User: How does a nanobody fit a surface where arginines crowd alongside acidic and hydrophobic side chains? The target is a PIN domain-containing protein from Actinomycetes.

Target: MGDRRRGRRPDGRTGPAARRASRRSSATSALTLQRRLVLDAGALIDIETTPRGETFRSCVKAFDDGYRPYLPTVVLAHVYRDRARQHPLRMVRRLCTLLPFTEQTADDVGRLLARSRTSDVVDAAVIVAAIEHNAAVLTSDPKDLAKIVSAAEYPVRLLTV

Starting nanobody: EVQLVESGGGLVQPGGSLRLSCAASGFSIDFAILSWVRQAPGKGLEWIGRIYLSGTKDYNPSLKSLVTISRDNSKNTLYLQMNSLRAEDTATYYCAREFRDNDYYFDIWGQGTTVTVSS

In silico complex, binder last:
């Protein structure tokens, strides 16, 4: 039974916004339990190669529930080539909220890369977006992102596709 | 152990100003979304505002003209500047780190600092 606690003194789970605990059906995977999603490059590649797979369905479900998945445009630039086989990517990008790579994003990404001692701009942009939008990341390889998440010192949930 | 500790509260006269501090330890505020929240005696929690990792700020519209949130990443510290204080601003003031599974909530809270506005 989901329980929401509002107005109580802090215990790490109370505050002005109510947490809506929901228990999805028993067959629901971890991917379908998370509403706010950011797609990394691996998630897009999975949608391309498995067009009716769980990753695509999770994006559709989020959209239908009113929580359009976030797609950093730098991820799109990394993966999309306007090829015929990429029709599934054209479909999913219409469901997403596109996040531009701005001067502010560049500053945040640069600081995160320095702290994590890594160089992948696209991966760092995904983590910055996840933090800014309080979202989980759909990724094909959470190991690649774990170092960046650790350096951010903020809990970012990584959901493997 | 992650912690937020507020300071700078006290007694202030109506019309006065006060700056509250919130020192973070055990994590870096560089990549955090942080809020100020207050609770007047006998009342519920009232959200004041938040600051994003980018420096972008959202304020409670009813308080926007009276407060300014800022941060100093080099000191790992969040600030709340309050001006033109009135008796109704008497409250315990908390800083908190925002986190969500599916809804808004705060996963780390400070112990609070009390501001009393009295002539």
């Amino acid at each position: 039974m989901g329980d929401r606690r509002r107005g109580r003194r802090p215990d790490g789970r109370t505050g002005p916004a109510a947490r809506r605990a929901s228990r999805r059906s028993s067959a629901t995977s971890a991917l379908t339990l998370q509403r706010r999603l950011v797609l990394d490059a691996g998630a897009l590649i999975d949608i391309e190669t498995t067009p009716r797979g769980e990753t695509f369905r999770s994006c559709v479900k989020a959209f239908d529930d009113g929580y359009r998945p976030y797609l950093p445009t730098v991820v799109l630039a990394h993966v999309y080539r306007d090829r015929a086989r990429q029709h599934p990517l054209r479909m999913v990008r219409r469901l997403c909220t596109l996040l531009p790579f701005t001067e502010q994003t560049a500053d945040d990404v640069g600081r995160l890369l320095a702290r994590s001692r890594t160089s992948d701009v696209v991966d760092a942009a995904v983590i910055v977006a996840a933090i800014e939008h309080n979202a989980a990341v759909l990724t094909s390889d959470p190991k690649d992102l774990a170092k960046i998440v650790s350096a951010a010192e903020y809990p970012v949930r990584l959901l493997t596709v | 152990e992650v912690q937020l500790v507020e300071s700078g509260g006290g007694l202030v006269q109506p019309g006065g100003s006060l700056r509250l501090s919130c020192a973070a330890s055990g994590f870096s505020i560089d990549f955090a979304i942080l809020s100020w929240v207050r609770q007047a005696p006998g009342k519920g929690l009232e959200w004041i505002g938040r600051i994003y990792l980018s420096g972008t700020k959202d304020y409670n519209p009813s308080l926007k003209s009276l407060v300014t949130i800022s941060r100093d990443n080099s000191k790992n510290t969040l600030y709340l500047q309050m001006n033109s204080l009135r008796a109704e601003d008497t409250a315990t003031y908390y800083c908190a780190r925002e986190f969500r599974d599916n809804d808004y909530y705060f996963d780390i809270w400070g112990q609070g600092t009390t501001v009393t506005v009295s002539s």

Expert: It has to cover nonpolar surface while accommodating charged groups that are costly to take out of water. All structures and binding outcomes here are computed predictions, and none comes from an experiment. Each candidate is compared with the parent, the best design so far. Numbering is sequential along each chain, not an antibody scheme.

User: What does S28E do in CDR1?

Expert: Predicted affinity falls. The binder's Ser28 hydrogen-bonds to target Arg115 and has a backbone hydrogen bond with target Glu153. Glutamate yields no reliable pose. It could in principle pair with the arginine, but may be too long for this spot.

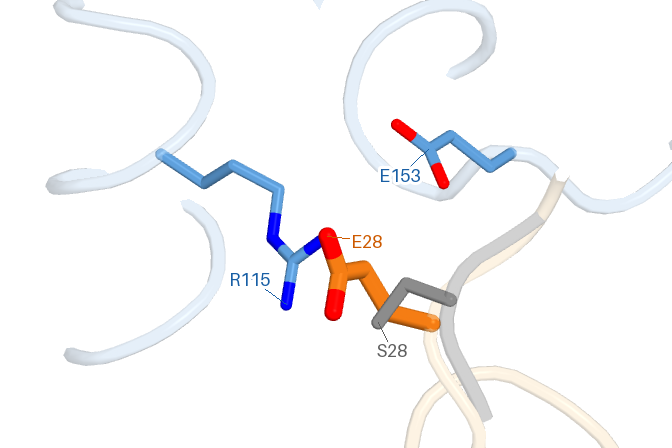
S28E, with the old side chain gray, the new one orange, and target Arg115 and Glu153 blue. Throughout, dashed lines are the polar contacts of just the one model drawn; the text follows the consensus of the predictions, so the two can differ.

User: And R97S, at the base of CDR3?

Expert: It ranks worse. The binder's Arg97 lies against target Tyr154 and Pro155. Serine probably cannot reach them, though its placement is uncertain.

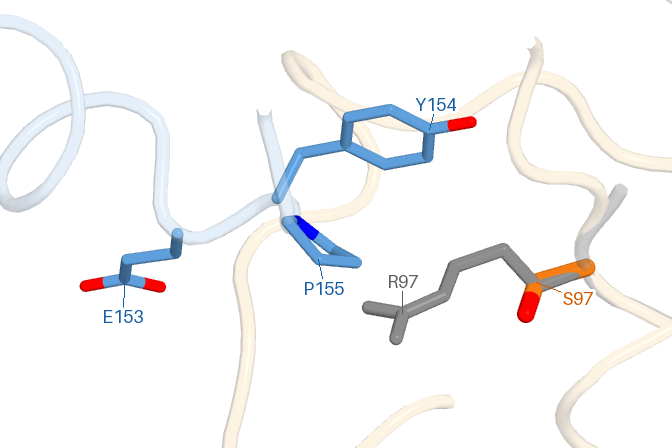
R97S overlaid on the parent's pose, with target Tyr154 and Pro155.

User: What about Y104D, further along CDR3?

Expert: Predicted affinity is essentially unchanged, so the parent stays. The binder's Tyr104 has no consistent partner, whereas aspartate meets target Arg5. The pose shifts, gaining a backbone hydrogen bond with target Glu132 and losing one with Asn134, so gains and losses may cancel.

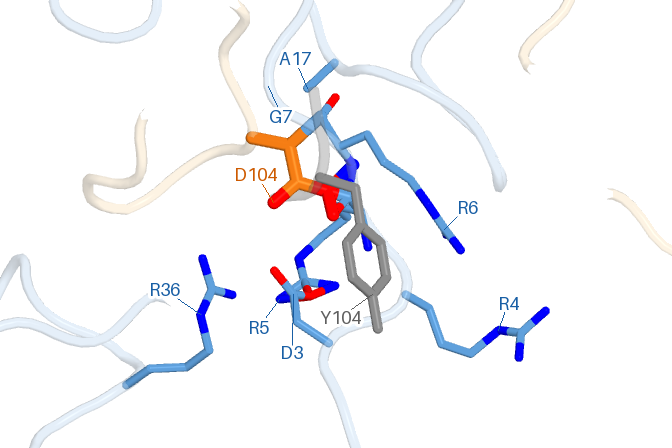
Y104D, with target Arg4, Arg5 and Arg6.

User: How does I33E in CDR1 fare?

Expert: This replacement is expected to hurt. The binder's Ile33 rests against target Glu132. No dependable pose emerges with glutamate, plausibly because it brings negative charges together.

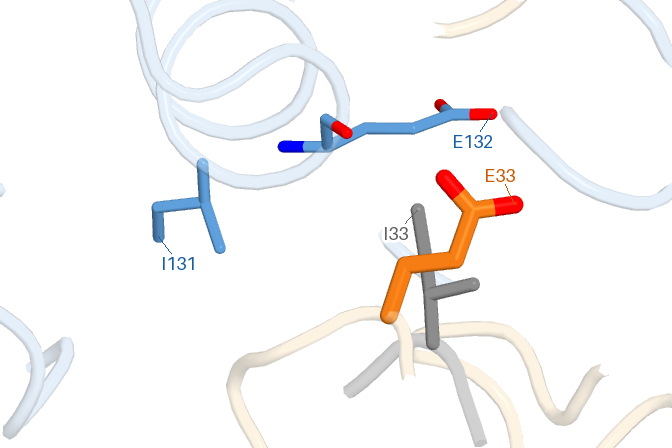
I33E, with target Ile131 and Glu132.

User: What happens with R97Y?

Expert: Predicted affinity decreases, and the pose is unresolved. Tyrosine, like serine, fails to stand in for arginine against target Tyr154 and Pro155, suggesting that flexible reach or charge matters more than bulk.

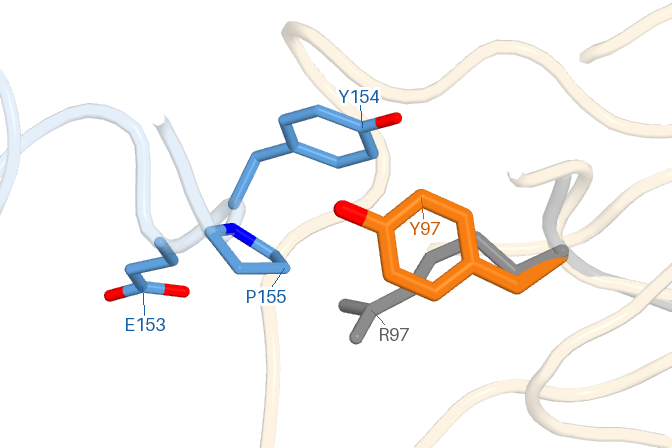
R97Y overlaid on the parent's pose, with target Glu153, Tyr154 and Pro155.

User: And S28L?

Expert: It is predicted to impair binding, with no trustworthy pose. Leucine's side chain cannot reproduce serine's hydrogen bond to target Arg115. Together with S28E, this suggests a preference for something small and polar.

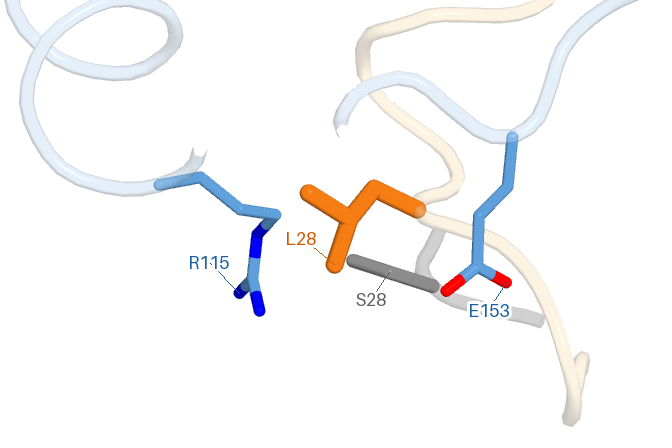
S28L, with target Arg115 and Glu153.

User: What does S54M do in CDR2?

Expert: The candidate ranks worse. The binder's Ser54 sits against target Gln104 and makes a backbone hydrogen bond to it. Methionine might crowd that close approach, but there is no firm pose to confirm this.

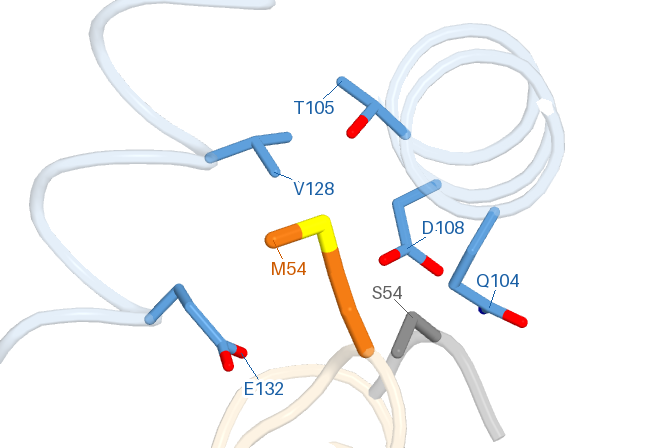
S54M, with target Gln104, Asp108 and Glu132.

User: What about F99N and D103Y together in CDR3?

Expert: Predicted affinity falls. In the parent, Phe99 touches target Pro155 and Asp103 touches target Arg19. The candidate, which cannot be placed reliably, gives up both an aromatic ring beside proline and an acid beside arginine. Either replacement could be responsible.

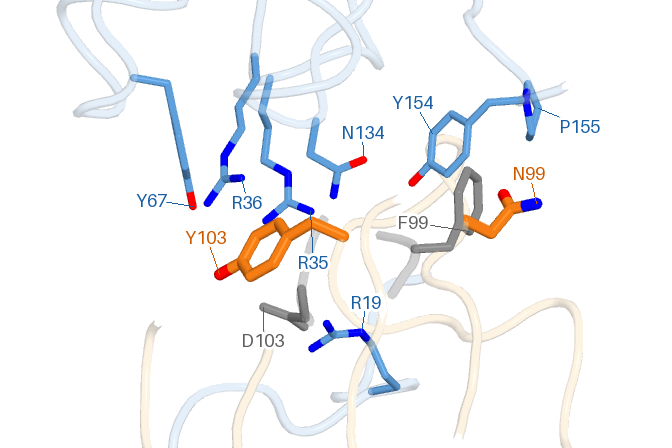
F99N and D103Y, with target Arg19, Tyr154 and Pro155.

User: And D103P alone?

Expert: It is expected to hurt, and its pose is uncertain. Proline removes the negative charge near target Arg19 and restricts the loop's backbone, either of which could explain the result.

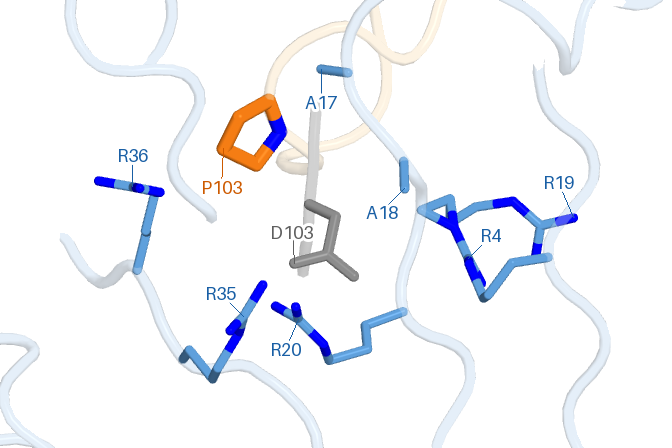
D103P overlaid on the parent's pose, with target Arg19, Arg20 and Arg35.

User: How does S54I compare?

Expert: Predicted affinity decreases, and no clear pose replaces serine's contact with target Gln104. Isoleucine and methionine are both larger and nonpolar, so serine's size or hydroxyl probably matters.

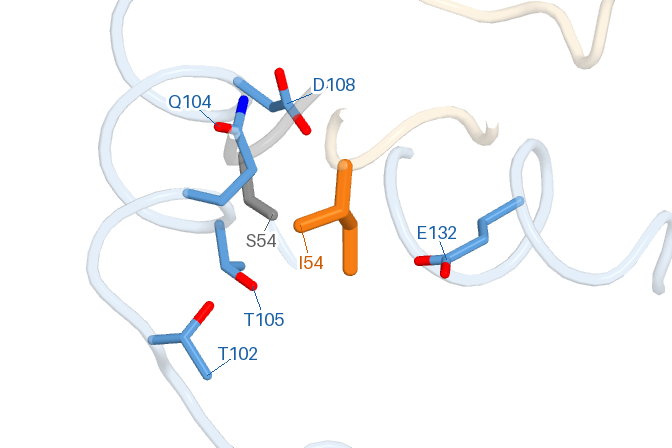
S54I, with target Gln104, Thr105 and Glu132.

User: What does R100E do in CDR3?

Expert: Predicted affinity rises sharply, and this candidate becomes the parent. The binder's Arg100 lies against target Asn134 and Arg36, putting positive charges close together. Glu100 keeps a backbone hydrogen bond with Asn134 and adds others with target Arg36 and Arg157. Relief of repulsion is the likely benefit.

The pose also shifts. The binder's Asp30 switches its salt bridge from target Arg115 to Arg111, its Ala32 meets target Tyr154, and its Leu53 reaches target Val128, while its Phe31 leaves target Ala152.

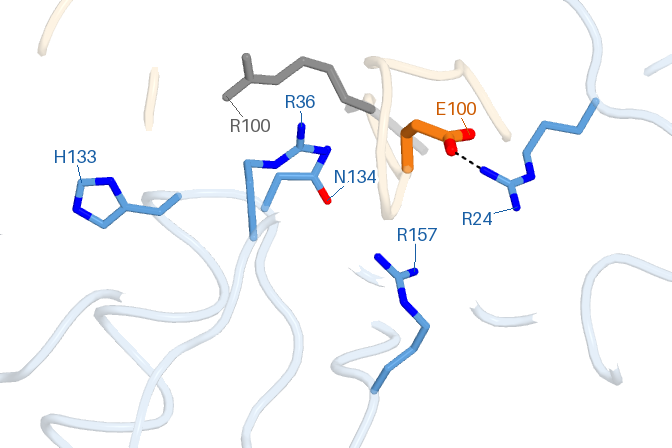
R100E, with target Arg36, Asn134 and Arg157.

User: And Y105A in the same loop?

Expert: It is predicted to improve binding and is carried forward. The binder's Tyr105 leans on target Arg23, which alanine only grazes. In the adjusted pose, binder Asp30 regains its salt bridge with target Arg115 and binder Ile33 meets target Asn134, although binder Asp101 loses its packing against target Arg157. Removing the ring may let the rest of the interface settle better.

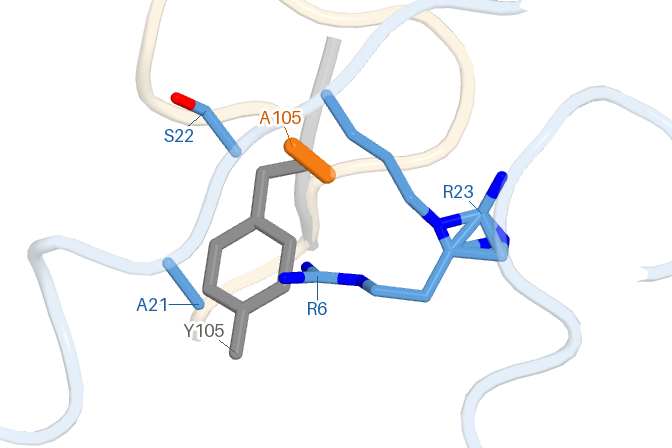
Y105A, with the old binder overlaid on the new pose, beside target Ser22 and Arg23.

User: What about Y52K in CDR2?

Expert: It ranks about level, so the parent is unchanged. The pose moves, but lysine lies against target Glu132 as tyrosine does. The opposite charges form no salt bridge in the model.

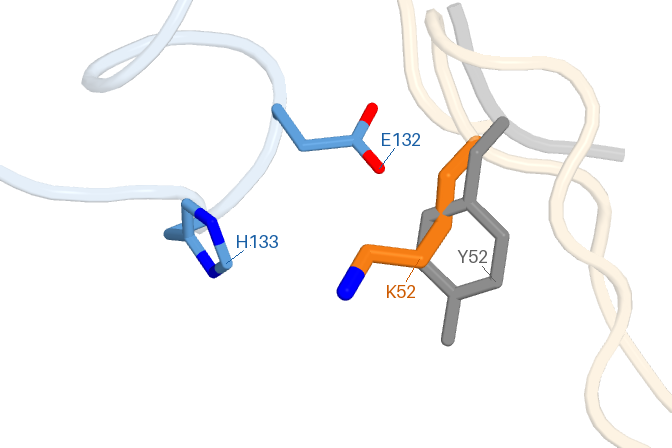
Y52K, with target Glu132 and His133.

User: How does I33N fare?

Expert: Predicted affinity increases, and the replacement is kept. Where the parent's Ile33 rests on target Asn134, asparagine hydrogen-bonds to the backbone of target Ile131 and Glu132. Its neutral amide can donate hydrogen bonds, unlike glutamate's carboxylate, which may explain the contrast with I33E, though the parents differ. A shift in pose also returns binder Phe31 to target Ala152 and brings binder Asn102 against target Leu33.

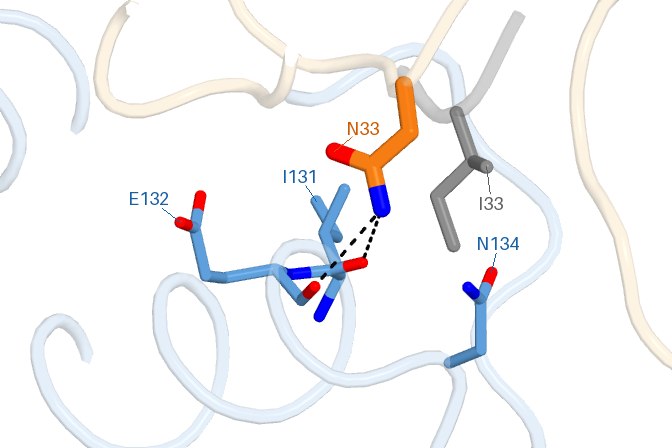
I33N, with target Ile131, Glu132 and Asn134.

User: What does D30K do in CDR1?

Expert: It ranks far worse. The binder's Asp30 forms a salt bridge with target Arg111. Lysine gives no credible pose, probably because it turns attraction into repulsion near target Arg111 and Arg115.

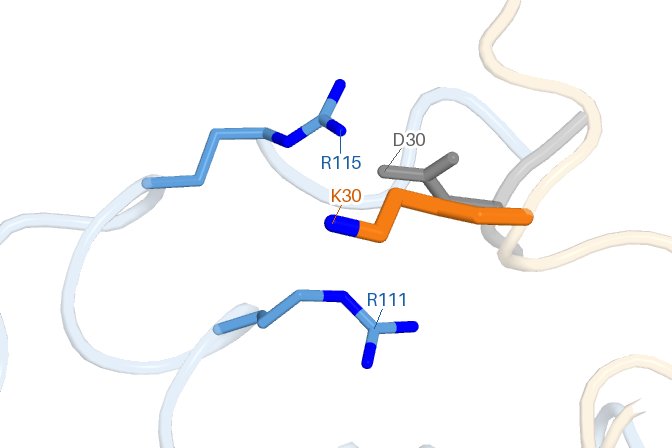
D30K overlaid on the parent's pose, with target Arg111 and Arg115.

User: And Y52K combined with F106Y in CDR3?

Expert: The pair is expected to help, and both are kept. The binder's Lys52 retains tyrosine's contact with target Glu132 and adds a hydrogen bond to that residue's backbone. Binder Phe106 has no stable partner, while Tyr106 just brushes target Gly7. The pose shifts, and binder Asp101 loses its salt bridge to target Arg157. Y52K alone is neutral in a parent lacking I33N, and F106Y is never tried alone, so neither can take the credit.

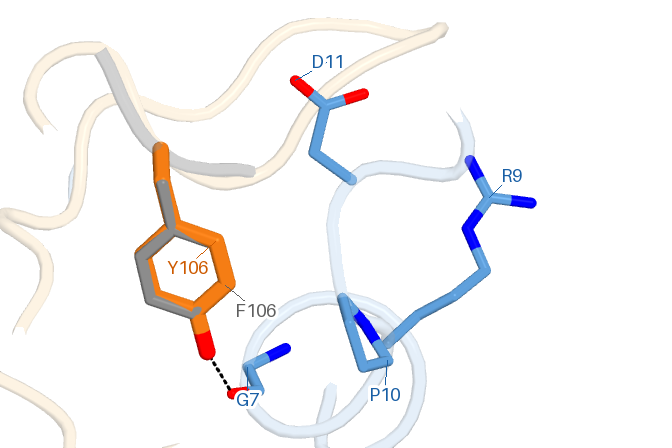
F106Y, with the old binder overlaid on the new pose, beside target Gly7, Arg9 and Pro10.

User: Which candidate ranks best overall?

Expert: The one carrying I33N, Y52K, R100E, Y105A and F106Y. It ranks far better than the start, and its interface is predicted with confidence.

Its sequence: EVQLVESGGGLVQPGGSLRLSCAASGFSIDFANLSWVRQAPGKGLEWIGRIKLSGTKDYNPSLKSLVTISRDNSKNTLYLQMNSLRAEDTATYYCAREFEDNDYAYDIWGQGTTVTVSS

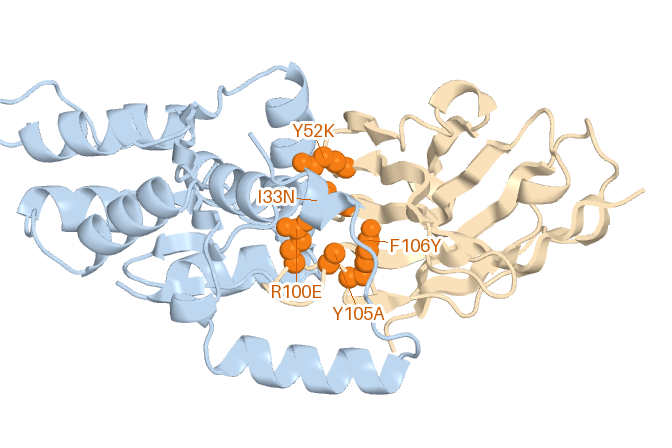
The final complex, with the target pale blue, the binder pale orange, and side chains that differ from the start as orange spheres.

User: What does this target want from a binder?

Expert: The predictions favor nonpolar contacts bordered by well-matched polar groups. The binder's Phe31 lies against target Arg111, Leu112, Arg115 and Ala152, and its Leu53 against target Asp108, Val128 and Ile131, though neither position is varied. Its long Arg97 and aromatic Phe99 cover target Tyr154, with Phe99 also reaching Pro155.

Among the binder's polar positions, they favor small serines at 28 and 54, a neutral hydrogen-bond donor at 33, and glutamate at 100, which ends up salt-bridged to target Arg36. Target Glu132 is a hub for hydrogen bonds from binder Asn33, Lys52 and Ser54. Alanine is preferred to tyrosine at 105, while Lys52 and Tyr106 are supported only as a pair. The aspartates at 30 and 103 seem worth keeping, although neither has a steady contact in the final model.

The predictions argue against positive charge at binder positions 30 and 100, an acid at 33, larger side chains at 28 and 54, serine or tyrosine at 97, and proline at 103.